The target is a type II toxin-antitoxin system RelE/ParE family toxin from Cyanobacteriota.

Target sequence: MNYELEIKAEALADLEGLTQVVRDRIATKINWLAENFEYITPQPLTGNLTFLYKLRVGDYRVLYSFSTEKKIITVHQIGHRRDIYRA

Starting binder sequence: MSEEERFYRRLRRLVEEFGRAKERKDEEAMRRLAREVKRLFEEARGNPAKARAIFRVMQEFFNSPVDPFDIMEVAGYGNASEMMELLRAYQ

This is the structural model for those sequences.
């Protein structure tokens, strides 16, 4: 059961700041997540009250949310692990 | 023991060994293990049981500190489309 993938403008801008090799790696894993989401245990972002989840791609993180009702995964932010956790 | 189960166990072990090599920063072992993983992926072409085993390992380690996509990068799978095609065909 495939989820639809929505990428917010901020995340698109984040991708444009990365090399093509890194963009390809991230895109591959995001697409795999969407195609296989029913078999994956979503990993919550640190902090117990958010509806945001993280996807690891090497040293990068993809922050996403999802709707089981709409079957949509929404990508909000993409960044290096050192940067993405800043307040 | 089925072909799928035997292949799954072999691949799973290589991924675990890669994780240990990465933890100790043993680059020579990492490259050797990545080549072995690449050979297993190539063996799985056109073989549904082996492809299912790969899919199971990918799912199992998806959120682990040792990420199968990292291993594929070291093994020289630089084309995301090739890897996605292999995994998708036997889902």
């Amino acid at each position: 059961m495939n989820y639809e993938l929505e990428i917010k403008a901020e995340a698109l801008a984040d991708l444009e700041g990365l090399t093509q090799v890194v963009r390809d790696r991230i895109a591959t894993k995001i697409n795999w997540l969407a195609e296989n989401f029913e078999y994956i245990t979503p990993q919550p972002l640190t902090g117990n009250l958010t509806f945001l989840y993280k996807l690891r791609v090497g040293d990068y993180r993809v922050l996403y949310s999802f709707s089981t009702e709409k079957k949509i995964i929404t990508v909000h932010q993409i960044g290096h692990r050192r940067d993405i956790y800043r307040a | 023991m089925s072909e799928e189960e035997r292949f799954y166990r072999r691949l799973r072990r290589l991924v675990e060994e890669f994780g240990r090599a990465k933890e100790r920063k043993d680059e020579e072992a990492m490259r050797r293990l990545a080549r072995e993983v690449k050979r297993l992926f190539e063996e799985a072409r056109g073989n549904p049981a082996k492809a299912r085993a790969i899919f199971r390992v990918m799912q199992e380690f998806f959120n682990s500190p040792v990420d199968p996509f990292d291993i594929m990068e070291v093994a020289g799978y630089g084309n995301a489309s090739e890897m996605m095609e292999l995994l998708r065909a036997y889902q």

All structures and binding effects described here are computed predictions, and none has been measured.

## Candidate 1: Q59I

Predicted affinity increases greatly with Q59I, relative to the starting design. In binder helix 3, both the glutamine and the isoleucine rest against target W32 and Y39. The partners are unchanged, so the gain probably comes from covering these aromatic rings with a hydrocarbon side chain instead of a polar amide. This candidate becomes the reference, the best design so far, on which subsequent substitutions are made.

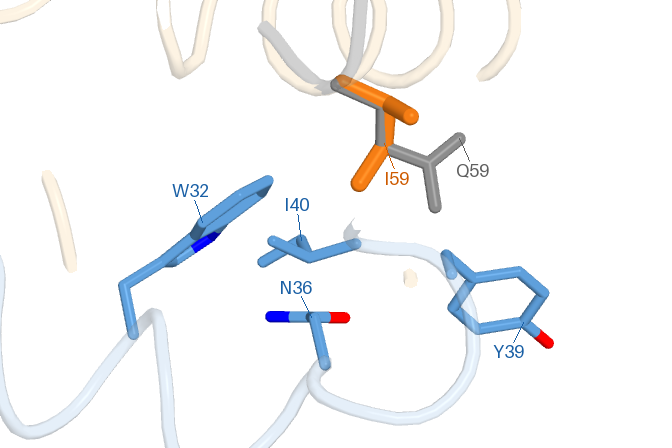
Q59I beside target W32, N36, Y39 and I40, with the old side chain in gray, the new one in orange and target residues in blue. In every panel, a dashed line is a polar contact in that particular model; a bond that most other predictions lack is treated as absent in the text.

## Candidate 2: F69Y

F69Y is predicted to be very harmful. F69, in binder helix 4, lies against target T28, K29 and W32, while tyrosine keeps only the first two contacts. The added hydroxyl may be hard to accommodate here, drawing the ring away from W32. The reference keeps F69.

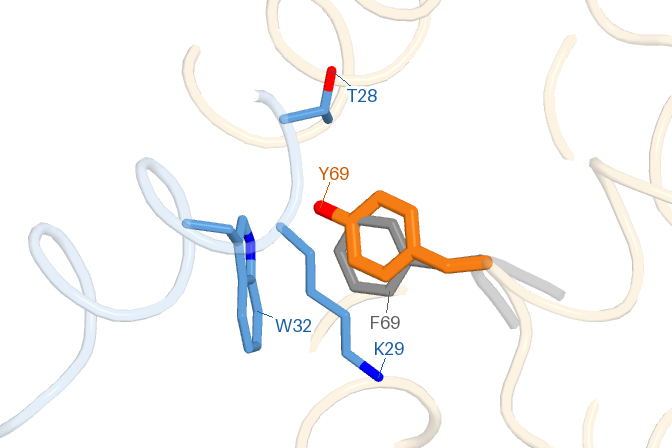
F69Y with target T28, K29 and W32.

## Candidate 3: N63F+S81T

N63F+S81T leaves predicted affinity about unchanged. Binder loop residue 63 trades a hydrogen bond to the target T41 backbone for packing against I40 and T41, and still touches Q43. Binder S64, P65 and D67 gain polar contacts with target R56. However, binder I59 loses target Y39, and position 81 in helix 5 loses its marginal contact with T28. Gains and losses may cancel, and neither substitution is kept.

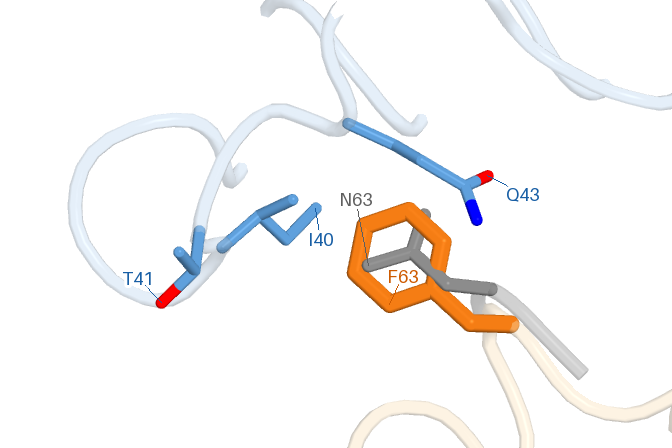
N63F with target I40, T41 and Q43.

## Candidate 4: F55P

With F55P, predicted affinity decreases sharply. F55, in binder helix 3, covers target W32, N36 and Y39, whereas proline makes no lasting contact. Proline removes the aromatic surface and may also distort the helix. New polar contacts with target R56 do not compensate, and F55 stays.

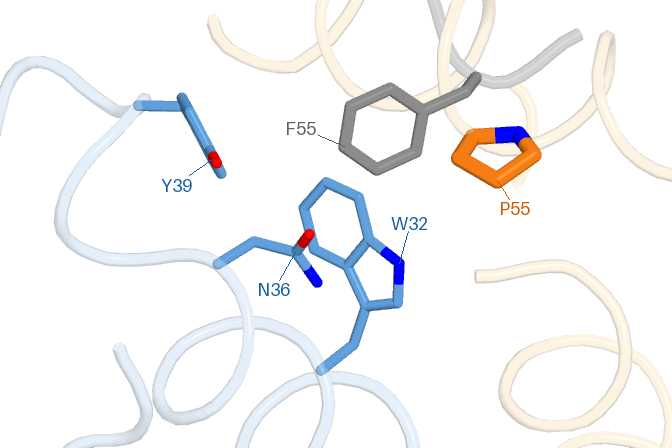
F55P with target W32, N36 and Y39.

## Candidate 5: M58K

M58K is predicted to be strongly harmful. Both side chains reach target W32 from binder helix 3, so the contacts alone do not explain the result. A plausible cost is the partial burial of a charged amine where methionine is nonpolar. The reference retains M58.

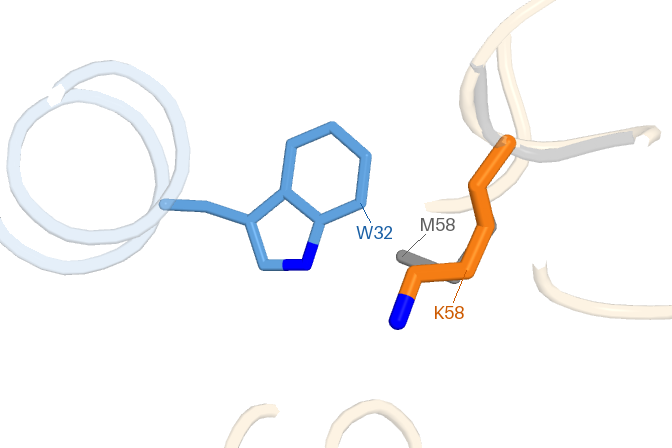
M58K with target W32.

## Candidate 6: F62Y+Y90F

F62Y+Y90F is predicted to be helpful. In binder helix 3, Y62 preserves its backbone hydrogen bond to target K29 and its packing on W32, I40 and L55. It gives up packing on K29 and L33 but adds a hydrogen bond to the T41 backbone. Binder N63, previously bonded there, now bonds to target Q43 and the backbones of K54 and R56, while binder F55 and M58 lose W32.

The richer polar network is a likely source of the gain, since position 90 in helix 5 has no stable target contact, but neither substitution is tested alone. Both enter the reference.

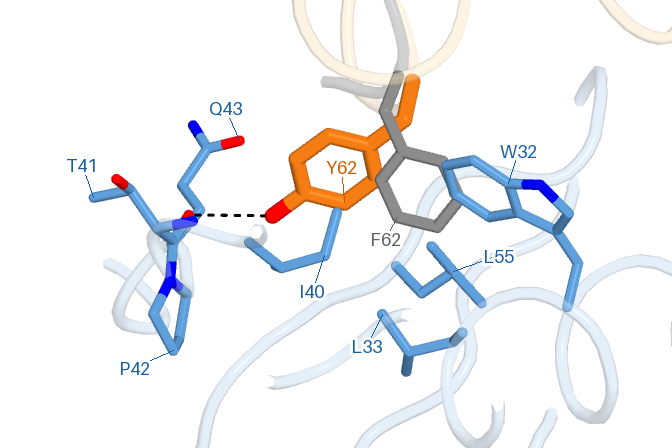
F62Y with target W32, L33, I40, T41, P42, Q43 and L55.

## Candidate 7: V37I+K38R+A80P

Predicted affinity increases with V37I+K38R+A80P. In binder helix 5, A80 only grazes target D24 and T28, whereas proline packs against D24. Positions 37 and 38, in helix 2, stay clear of the interface. Binder Y62 regains target L33, N63 gains L55, and Q91 hydrogen-bonds to E35. Proline may help seat helix 5, though its contribution is not isolated. All three substitutions are carried forward.

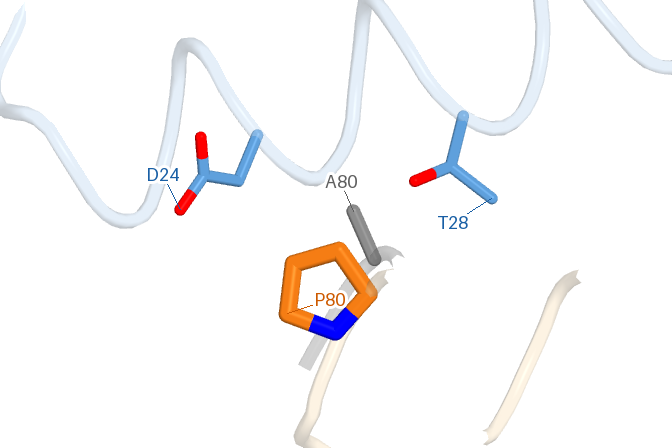
A80P with target D24 and T28.

## Candidate 8: E73Q

E73Q is predicted to be harmless, with no clear gain. Glutamine in binder helix 4 still lies against target R25 but cannot form the glutamate's salt bridge. That charge pair appears dispensable, perhaps because binder D70 also pairs with R25. The reference is unchanged.

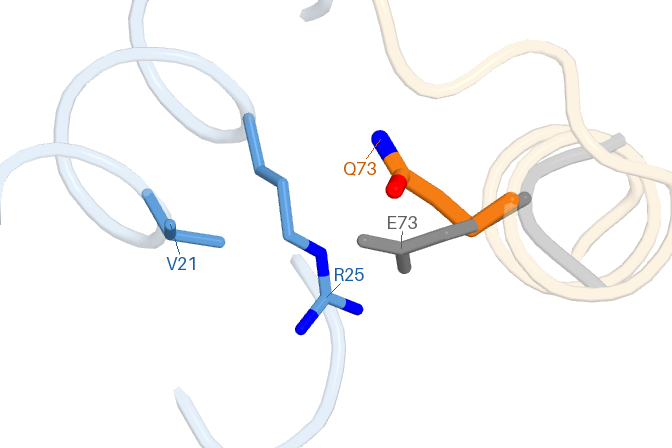
E73Q with target V21 and R25.

## Candidate 9: Y62F+D70E+R88K

Y62F+D70E+R88K decreases predicted affinity. Without the hydroxyl, binder residue 62 loses its bond to the target T41 backbone, and binder N63 returns there from Q43 and K54. The backbone bond from residue 62 to target K29 also disappears. Although both charges are conserved, E70 in helix 4 loses the salt bridge to target R25, and K88 in helix 5 loses that to E35. Any of these losses could contribute, and the candidate is set aside.

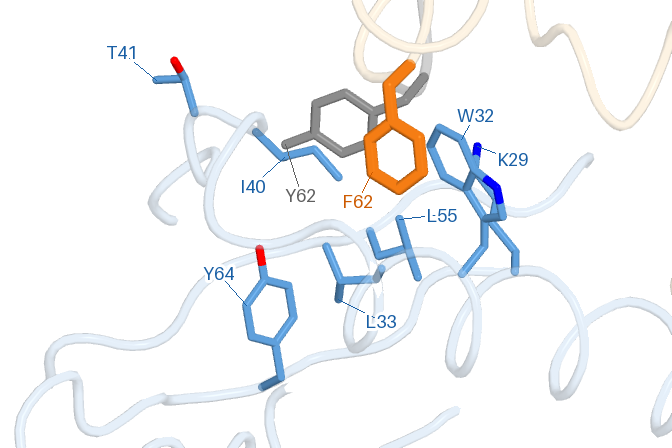
Y62F with target K29, W32, L33, I40, T41, L55 and Y64.

## Candidate 10: F69Y+D70E+E73R

A large decrease in predicted affinity follows F69Y+D70E+E73R, all in binder helix 4. Y69 touches target W32 but loses K29. E70 maintains the salt bridge to target R25 this time, while R73 replaces an attraction to R25 with a nearby like charge. Repulsion may add to the cost, but F69Y is already strongly unfavorable alone. None is adopted.

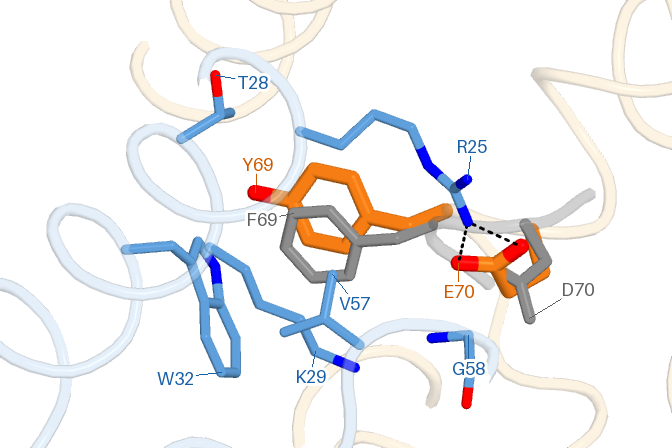
F69Y and D70E with target R25, T28, K29, W32, V57 and G58.

## Candidate 11: P80V+L87F+Q91S

P80V+L87F+Q91S is predicted to be harmful. Valine preserves the contact of binder helix 5 with target D24, but F87 only brushes W32, against which leucine packs. At the binder's C-terminus, serine loses the glutamine's hydrogen bonds to target E35 and N36, probably for lack of reach. A new bond from binder D70 to the target G58 backbone does not offset these changes, and the reference stands.

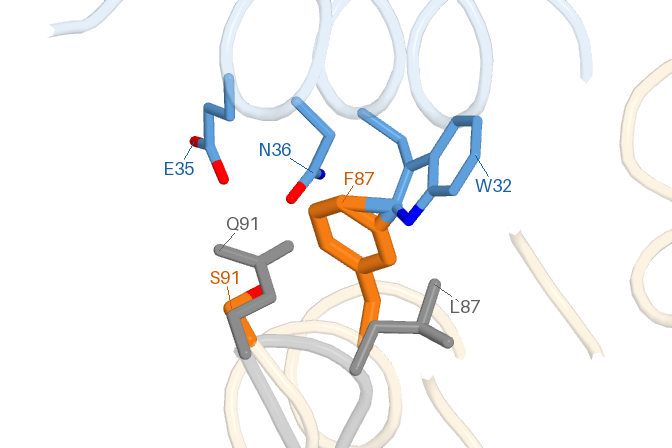
Q91S and L87F with target W32, E35 and N36.

## Candidate 12: I59S+N63F

For I59S+N63F, predicted affinity decreases steeply. The complex cannot be modelled reliably, so the new contacts are unknown. In the reference, binder I59 covers target W32, Y39 and I40, and N63 bonds to Q43, K54 and R56. Serine offers little nonpolar surface, and phenylalanine has no hydrogen-bonding side chain. N63F is tolerated in candidate 3, but that design lacks the network accompanying Y62, so either substitution could matter. Both are discarded.

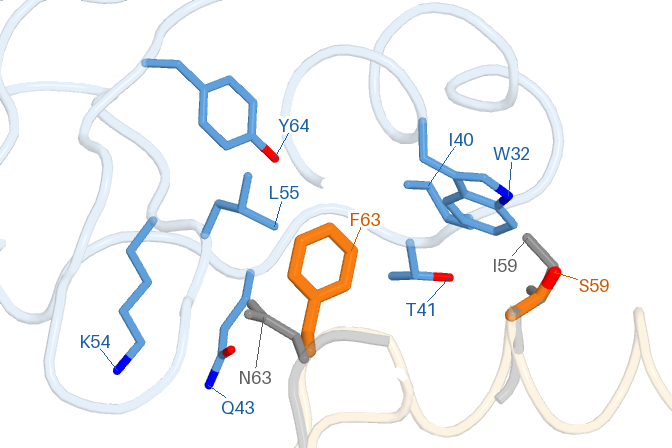
N63F and I59S with target W32, I40, T41, Q43, K54, L55 and Y64.

## Candidate 13: F69D+Q91I

F69D+Q91I is predicted to be highly harmful. Binder D69 forms a salt bridge with target K29 but gives up the ring's packing on K29 and W32. I91 loses the terminal hydrogen bonds to target E35 and N36. The new charge pair seems a poor exchange for these contacts, and the reference keeps both residues.

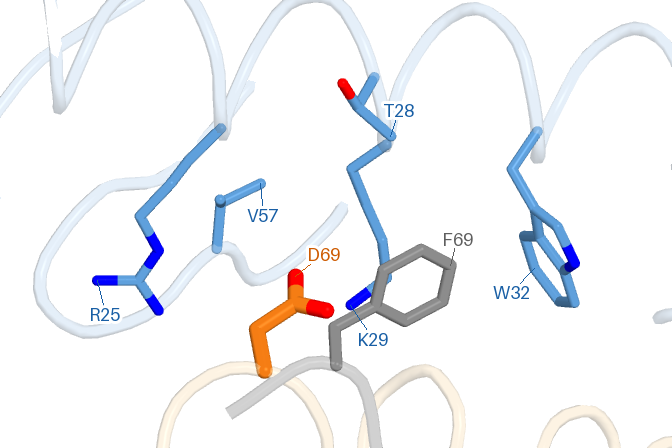
F69D with target R25, T28, K29, W32 and V57.

## Candidate 14: D67N+D70S+M84Q

Predicted affinity decreases greatly with D67N+D70S+M84Q, and no trustworthy binding arrangement emerges. The substitutions neutralize binder loop residue D67 and helix 4 residue D70, which pair with target K29 and R25, respectively. They also put an amide where M84, in helix 5, packs on target T28 and W32. The individual costs cannot be separated, and none is kept.

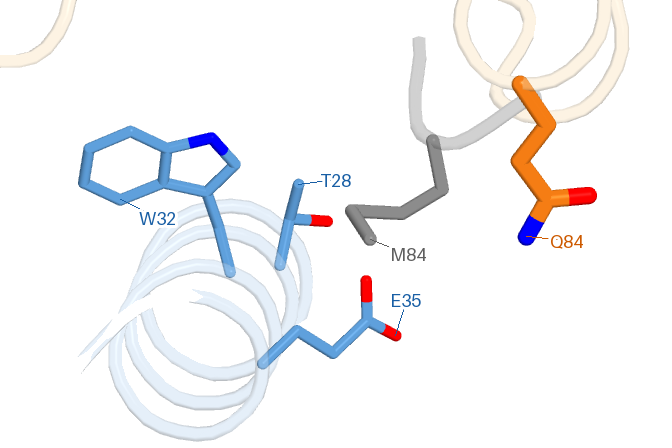
M84Q with target T28, W32 and E35, with the variant laid onto the reference pose.

## Candidate 15: F55W+M58I+D70S

The combination F55W+M58I+D70S is predicted to be very harmful. In binder helix 3, W55 still meets target N36 and Y39, and I58 still meets W32. S70 loses the salt bridge to target R25, the clearest direct change, although the larger ring and branched isoleucine may also fit less well. The reference remains in place.

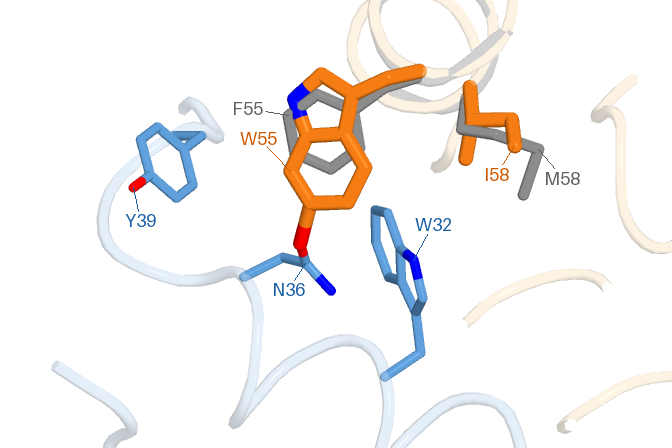
F55W and M58I with target W32, N36 and Y39.

## Candidate 16: R88E

R88E alone produces a large decrease in predicted affinity. R88, in binder helix 5, both packs against target E35 and forms a salt bridge with it, while glutamate does neither. Binder M83 and L87 also lose target T28 and W32, suggesting that repulsion from E35 loosens the helix's grip. R88 is retained.

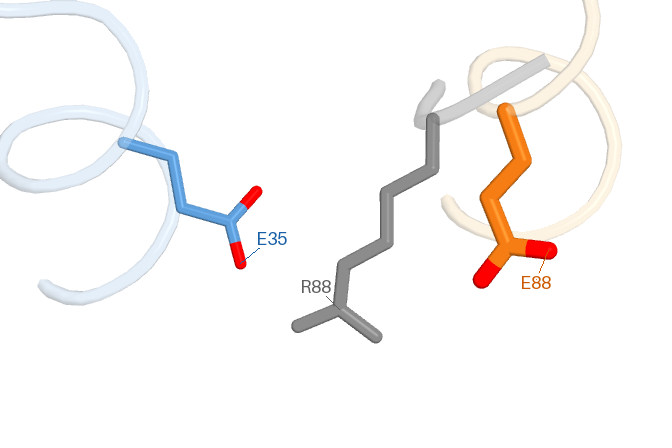
R88E with target E35.

## Candidate 17: Y62M+D70N+M84L

With Y62M+D70N+M84L, predicted affinity decreases substantially. Binder M62 keeps target K29, W32 and I40 but loses L33, L55 and the bond to T41. N70 no longer engages target R25, and L84 holds T28 but not W32. Three parts of the interface thin out together, so no single cause can be assigned. The candidate is not retained.

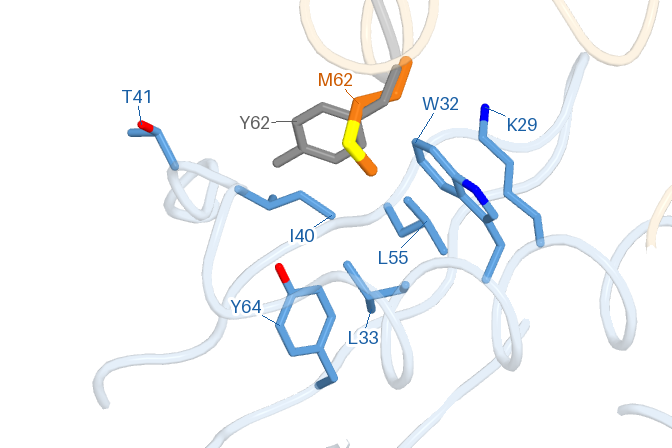
Y62M with target K29, W32, L33, I40, T41, L55 and Y64.

## Candidate 18: D70T+M84H+R88Y

D70T+M84H+R88Y is predicted to be strongly harmful. Binder T70 and Y88 lack the charges that pair with target R25 and E35, and H84 loses W32 and scarcely reaches T28. The hydrogen bonds from binder Y62 to target T41 and from N63 to Q43 and K54 also disappear, suggesting a broader shift at the interface. The reference is kept.

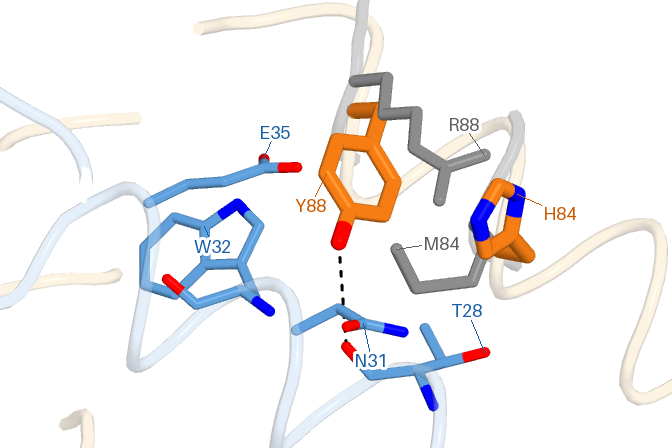
M84H and R88Y with target T28, N31, W32 and E35, with the reference binder laid onto the new pose.

## Candidate 19: F55P+Q91M

F55P+Q91M decreases predicted affinity. Binder P55 loses target N36 and Y39, while M91 gives up the hydrogen bonds to E35 and N36. Binder L87 also slips off target W32. The decrease is smaller than for F55P in candidate 4, but the references differ, so Q91M cannot be credited. Neither is adopted.

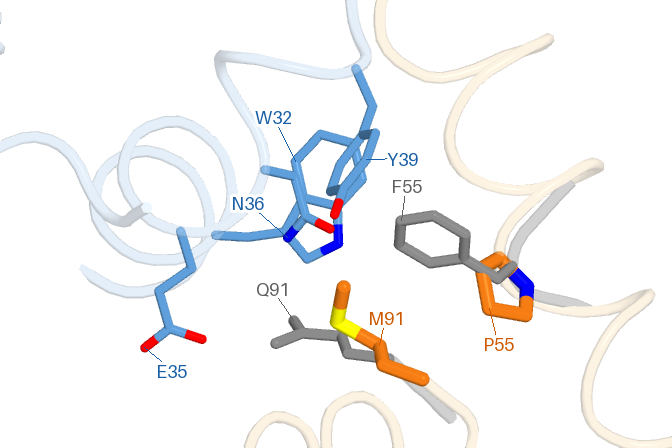
Q91M and F55P with target W32, E35, N36 and Y39.

## Final design and target preferences

The best design is candidate 7, carrying V37I+K38R+Q59I+F62Y+A80P+Y90F. Its predicted affinity is far higher than that of the starting design, and its interface is modelled with confidence.

Final binder sequence: MSEEERFYRRLRRLVEEFGRAKERKDEEAMRRLAREIRRLFEEARGNPAKARAIFRVMIEFYNSPVDPFDIMEVAGYGNPSEMMELLRAFQ

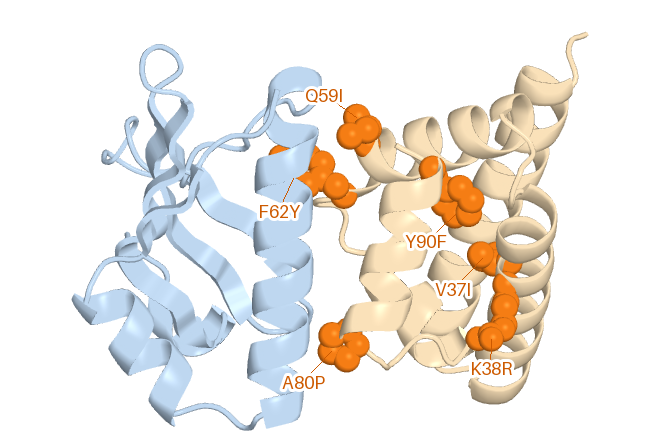
The final complex, with the target in pale blue, the binder in pale orange and side chains that differ from the start as orange spheres.

The predictions favor a nonpolar surface around target W32, supplied by binder M58, I59, Y62, F69, M84 and L87, with F55 covering target N36 and Y39. Isoleucine at 59 is the clearest individual gain. Single substitutions argue against proline at 55, lysine at 58 and even tyrosine at 69.

Around this core, the predictions favor complementary charges: binder D67 opposite target K29, D70 opposite R25, and R88 opposite E35. Charge reversal at 88 is strongly disfavored, whereas the charge at 73 appears optional. Every candidate that replaces D70 fares worse, though always alongside other substitutions.

Combined substitutions also support binder Y62 and N63 as hydrogen-bond partners for the target backbone at T41, K54 and R56, Q91 for target E35 and N36, and P80 against target D24. Overall, the predictions favor keeping polar groups out of the packing around W32 and placing them where the target offers a matching charge or hydrogen bond.